# Fitting a minibinder to a Flavobacteriaceae phage protein

Burying a hydrocarbon side chain can favor association, but only if it fits, while burying a polar group costs it the company of water. This site, on a phage protein from Flavobacteriaceae, posed both problems because its helices and loops mixed nonpolar residues with polar and charged ones.

Target sequence: MADTKHTTFKEITKDQISNWKKTKTGLRQIEVPVDGGEPAKFIICKPTRNLLPSITQYGKDENIEALNRLLVTNCVLGGDMLYMDDDSGDMAVYLAVLAEVGKLMQAKGVISKII

Starting 90-residue minibinder: SEEREKEIIALLQMLYAMDPEFAKRIKKLLRELVEAKKEGKSDEEIEELIKKIRKLARNQSPYIQALVSKILKVLKLSEDSFEDLLKIIN

A model of the two together, with the target as the first chain:
Amino acid sequence: MADTKHTTFKEITKDQISNWKKTKTGLRQIEVPVDGGEPAKFIICKPTRNLLPSITQYGKDENIEALNRLLVTNCVLGGDMLYMDDDSGDMAVYLAVLAEVGKLMQAKGVISKII
Amino acid sequence: SEEREKEIIALLQMLYAMDPEFAKRIKKLLRELVEAKKEGKSDEEIEELIKKIRKLARNQSPYIQALVSKILKVLKLSEDSFEDLLKIIN
């Protein structure tokens, strides 16, 4: 698919967003504050169940780097991607984006009844 | 070491960002673990605290479970005092 490494949020078109609404779940626009400028902006989606074997294996190996790369590749659809770059990016933005993806993996409002 | 401490702090910051209430519960047990290591508690006592932490994480997402597992591995392998960590998790 298209190389998102050096794209910006402003380059995301309405057609792209419309397509993601049809093909992805849990779409969210996130904005991460940065010093002295406009916030870093991204569109993320909910990790799908097909990632579970890889998430489980990387977790078992305690390979957080690989796990984070998997989540970025599959769940950060686009945005100010220079911030996510391994070499020239911003660690705080990277971790904030991953935390937001991680929130989408968690169940909300689970009701549990004794029977 | 200072690098291992920074790694744990970053992982805890992620946990707090994702689920503050879970992070607070894990923080209490991590403090007990760090203090037990400082006091020279037995391997059995250390493993019991580790089991409690893993049990608490078991009902969380696979991502949170992975982060907790990494924190535990770094703590278990290190003989550092983790002074900066103790200040953050108090």

All structures and outcomes here were computed, with prediction rather than an assay deciding each verdict. Every candidate was built from, and compared with, the best design so far, called the reference. Mutations always refer to the binder.

## M14L

M14, in binder helix 1, lay against target L95 and L98. According to the structural model, M14L increased binding, and the candidate became the reference. The leucine kept target L98 and exchanged L95 for A99. Its branched, less flexible side chain may have suited this nonpolar patch better.

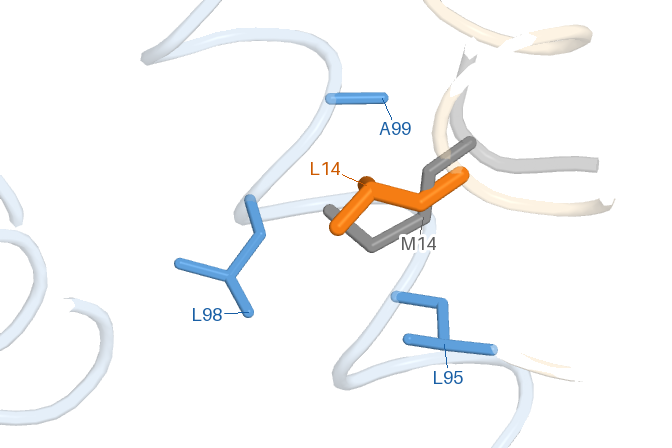
M14L beside target L95, L98 and A99, with the old side chain gray, the new one orange and target residues blue. Dashes in these pictures mark polar contacts in a single prediction; only those that persist from model to model count as bonds in the text.

## S69G

S69, in binder helix 4, hydrogen-bonded to target E62. Carrying S69G, the binder was predicted to bind less well and was set aside. Glycine only grazed E62. The bond was gone, but glycine's tendency to loosen helices offered another possible explanation.

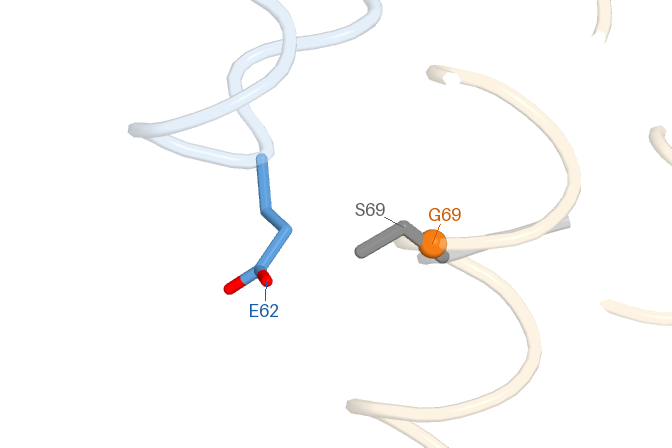
S69G near target E62.

## M18V and K73R

M18, in helix 1, touched target A99, G102 and K103, while K73, in helix 4, formed a salt bridge with target E62. The double mutant had poorer predicted binding and was dropped. Arginine preserved the bridge, and valine traded target K103 for Q106. Valine may have filled the space less well, but the two effects could not be separated.

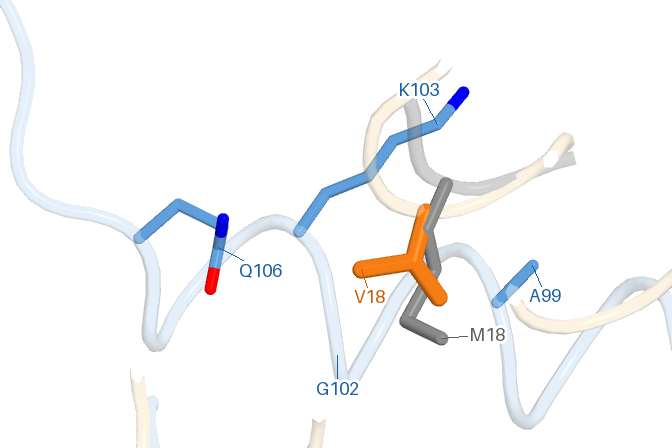
M18V with target A99, G102, K103 and Q106.

## L14M and M18L

Binder L14 rested on target L98 and A99, and binder M18 on target A99, G102 and K103. In this variant, predicted recognition of the target was poorer, so the reference stood. Methionine regained target L95, while L18 lost target K103. Undoing the earlier gain at position 14 might alone have explained the decline.

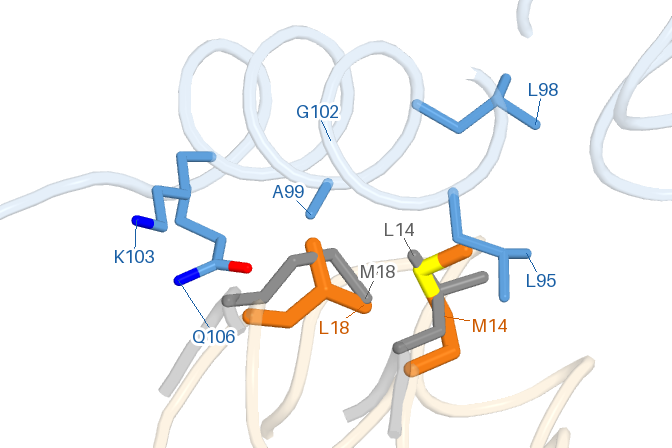
L14M and M18L with target L95, L98, A99, G102, K103 and Q106.

## Y63R

Y63, in helix 4, nestled among target L67, L71, G102 and M105 and hydrogen-bonded to target N68. Bearing Y63R, the binder was expected to bind far less strongly and was discarded. No reliable complex emerged. Replacing an aromatic ring with a charged chain probably mismatched this largely nonpolar pocket.

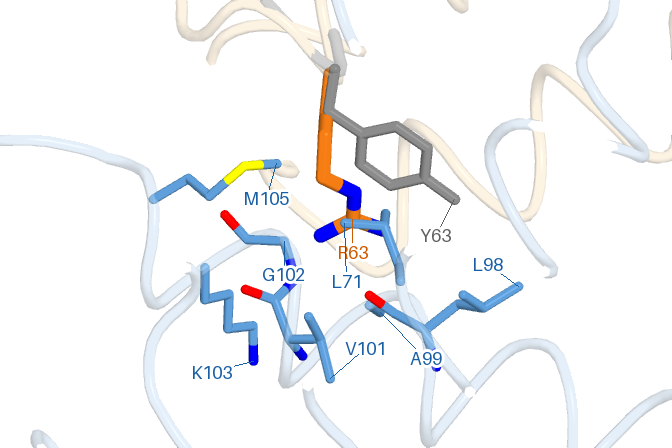
Y63R laid onto the earlier design's pose, with target L71, L98, G102, M105 and their neighbors.

## A17S and M18F

A17, in helix 1, only brushed target A99 and K103, while binder M18 lay on both and on target G102. Under these mutations, the predicted interface became much weaker, and neither was kept. The binder could not be placed with confidence. The rigid phenyl ring may have been too bulky, though serine could also have contributed.

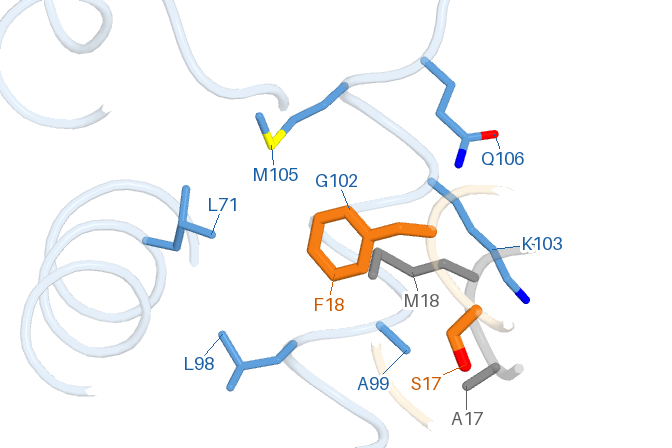
A17S and M18F near target A99, G102, K103 and surrounding residues.

## M18I and P62L

Binder M18 covered target A99, G102 and K103, and P62, in helix 4, touched target L52. According to the model, M18I with P62L increased binding, making this the new reference. Isoleucine added target Q106, leucine added target I55, and binder Q60 and S61 gained hydrogen bonds to Q106. Fuller nonpolar packing was a plausible cause, although neither mutation could be credited alone.

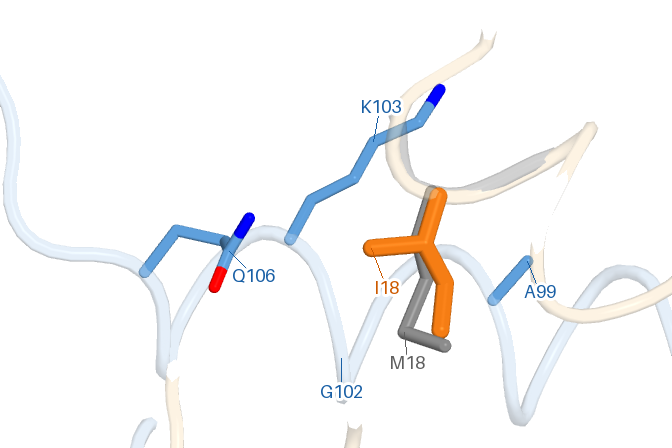
M18I with target A99, G102, K103 and Q106.

## L62W and K70D

Binder L62 contacted target L52 and I55. K70, in helix 4, leaned on target E62 and I64 and hydrogen-bonded to the E62 backbone. Carrying both mutations, the binder was severely impaired in predicted binding and was dropped. Its position on the target was uncertain. Tryptophan may have crowded the site, aspartate may have repelled E62, or both.

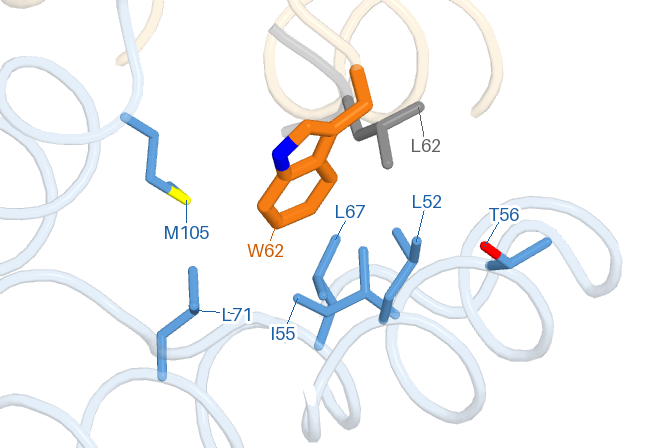
L62W among target L52, I55, T56, L67, L71 and M105.

## A17G and I26V

Binder A17 skimmed target A99 and K103, and I26, in helix 2, made no lasting target contact. This variant was predicted to bind better and became the reference. Both positions remained peripheral, but binder Q13 and L14 gained target L95, while binder I18 lost target K103. Helix 1 may have settled differently, though the contacts did not reveal which mutation mattered.

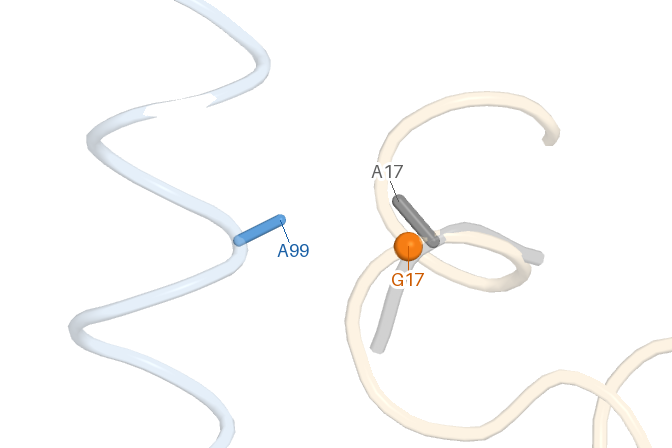
A17G beside target A99.

## I18A

Binder I18 spanned target A99, G102 and Q106. In the I18A variant, modelled recognition was poorer, and isoleucine was retained. Alanine reached only G102. A methyl group was probably too small to cover this surface, even though binder D19 and I64 now touched target Q106.

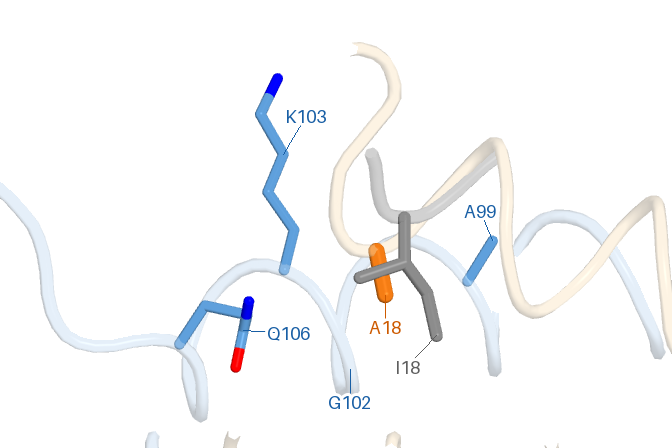
I18A with target A99, G102, K103 and Q106.

## L15I

L15, in helix 1, had no persistent contact with the target. Bearing L15I, the binder was predicted to bind with about the same strength, so the reference stayed. Isoleucine likewise made no steady contact, and binder L11 lost target I64. A conservative exchange outside the interface was apparently tolerated.

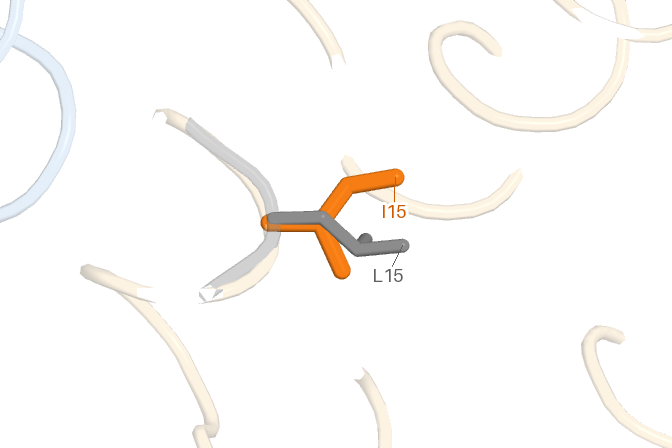
L15I, with no target residue close enough to draw.

## L67W

Binder L67, in helix 4, sat against target I64. Under L67W, the computed interface became far weaker, and the mutation was rejected. Tryptophan still touched I64, but binder L11, L14 and Y63 lost target I64, L95 and G102, respectively. The large ring probably disturbed the fit of the surrounding helices.

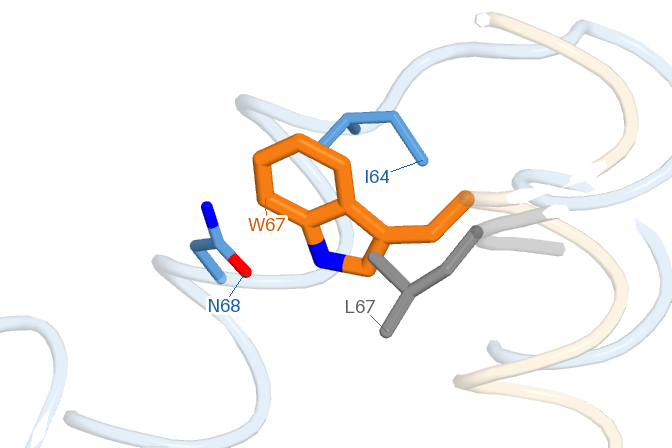
L67W beside target I64 and N68.

## L14Q and G17D

Binder L14 lay across target L95, L98 and A99, while binder G17 scarcely reached target A99 and K103. According to the model, L14Q with G17D greatly decreased binding, and both were discarded. Glutamine held only L95, and aspartate formed no salt bridge with K103. A polar amide likely suited the nonpolar patch poorly, although its effect was not isolated.

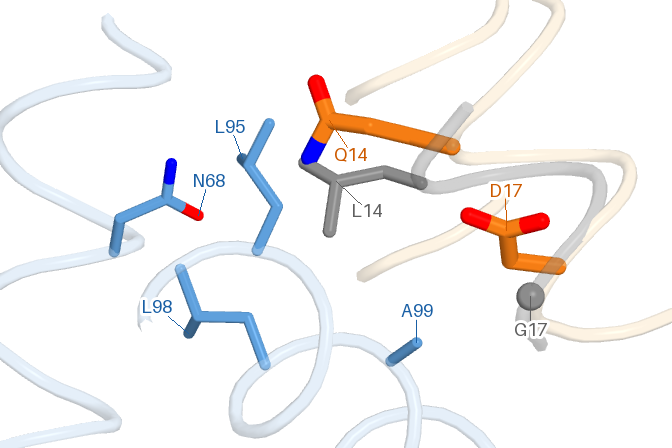
L14Q and G17D with target N68, L95, L98 and A99.

## S69Y

In the reference, binder S69 still hydrogen-bonded to target E62. Carrying S69Y, the binder was essentially unchanged in predicted binding, and serine stayed. Tyrosine hardly met E62, while binder I64 gained target Q106. The hydrogen bond thus seemed dispensable, suggesting that the earlier S69G penalty owed more to backbone flexibility.

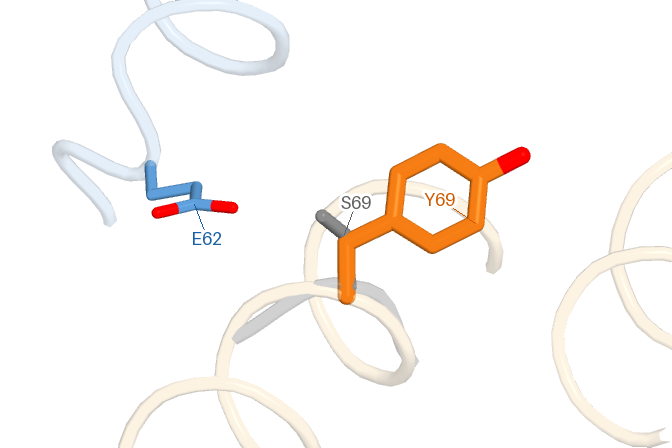
S69Y near target E62.

## S61R and K73E

S61, in a binder loop, touched target M105, and binder K73 paired with target E62. This variant was predicted to bind much worse and was dropped. Arginine reached target Q106 and hydrogen-bonded to the M105 backbone, but E73 put a negative charge beside E62. Repulsion was a likely contributor, though binder L62 also shifted from target I55 to T56.

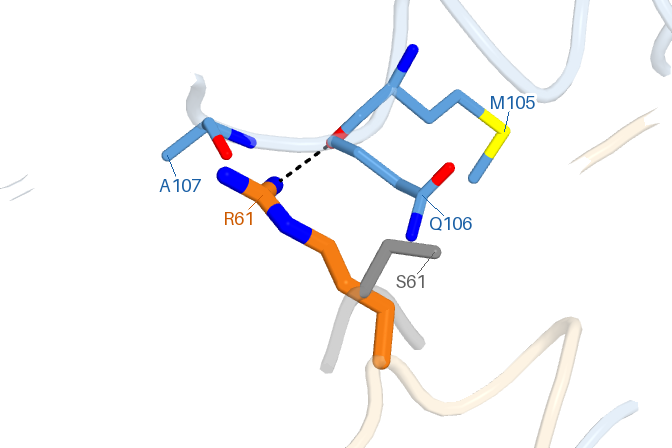
S61R with target M105, Q106 and A107.

## S61L and K70N

Binder S61 rested on target M105, and binder K70 on target I64. In this variant, predicted recognition was far poorer, and the reference held. Leucine added target Q106, and asparagine kept I64 while hydrogen-bonding to the target E62 backbone. However, binder L62 again slid from target I55 to T56, and binder Y63 lost target G102. Bulk at position 61 may have displaced these neighbors, but losing the lysine could also have mattered.

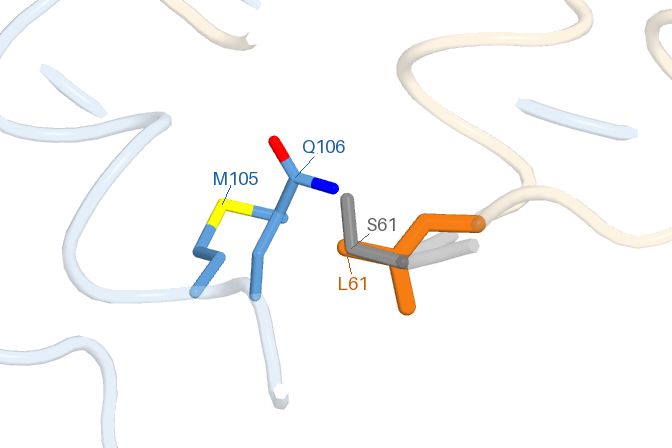
S61L with target M105 and Q106.

## The resulting design

The best design came from the A17G and I26V candidate and also carried M14L, M18I and P62L. Its interface was confidently modelled, and its predicted binding was far better than that of the starting design.

Final sequence: SEEREKEIIALLQLLYGIDPEFAKRVKKLLRELVEAKKEGKSDEEIEELIKKIRKLARNQSLYIQALVSKILKVLKLSEDSFEDLLKIIN

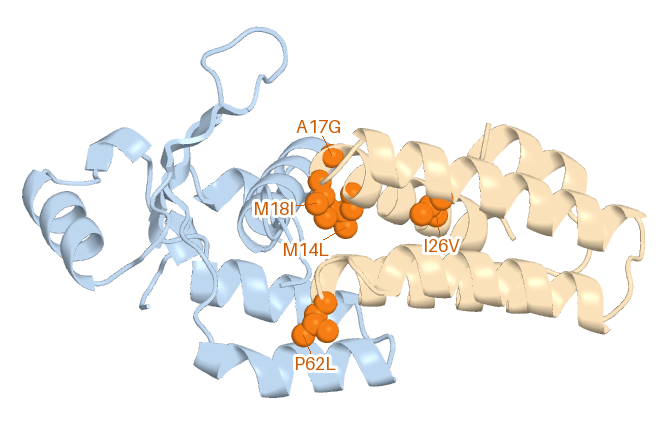
The final complex, with the target pale blue, the binder pale orange and side chains that differ from the start as orange spheres.

## What this target wants from a binder

The predictions favored a closely fitted nonpolar interface. In binder helix 1, that meant leucine at 14 against target L95, L98 and A99, and isoleucine at 18 against target A99, G102 and Q106. In helix 4, it meant leucine at 62 for target L52 and I55, leucine at 67 for target I64, and tyrosine at 63, whose ring lay in the pocket of target L67, L71, G102 and M105 while it hydrogen-bonded to target N68.

At the margins, the favored design had small residues at binder positions 17 and 61, and lysines at 70 and 73 near the acidic target E62. Several of these preferences rested on paired mutations and remained tentative. Position 15 tolerated isoleucine, and 69 tolerated tyrosine.

The predictions argued most directly against arginine at binder position 63, tryptophan at 67, alanine at 18 and glycine at 69. With less certainty, they disfavored large rings at 18 or 62, a polar residue at 14, bulk at 61 and negative charge facing target E62.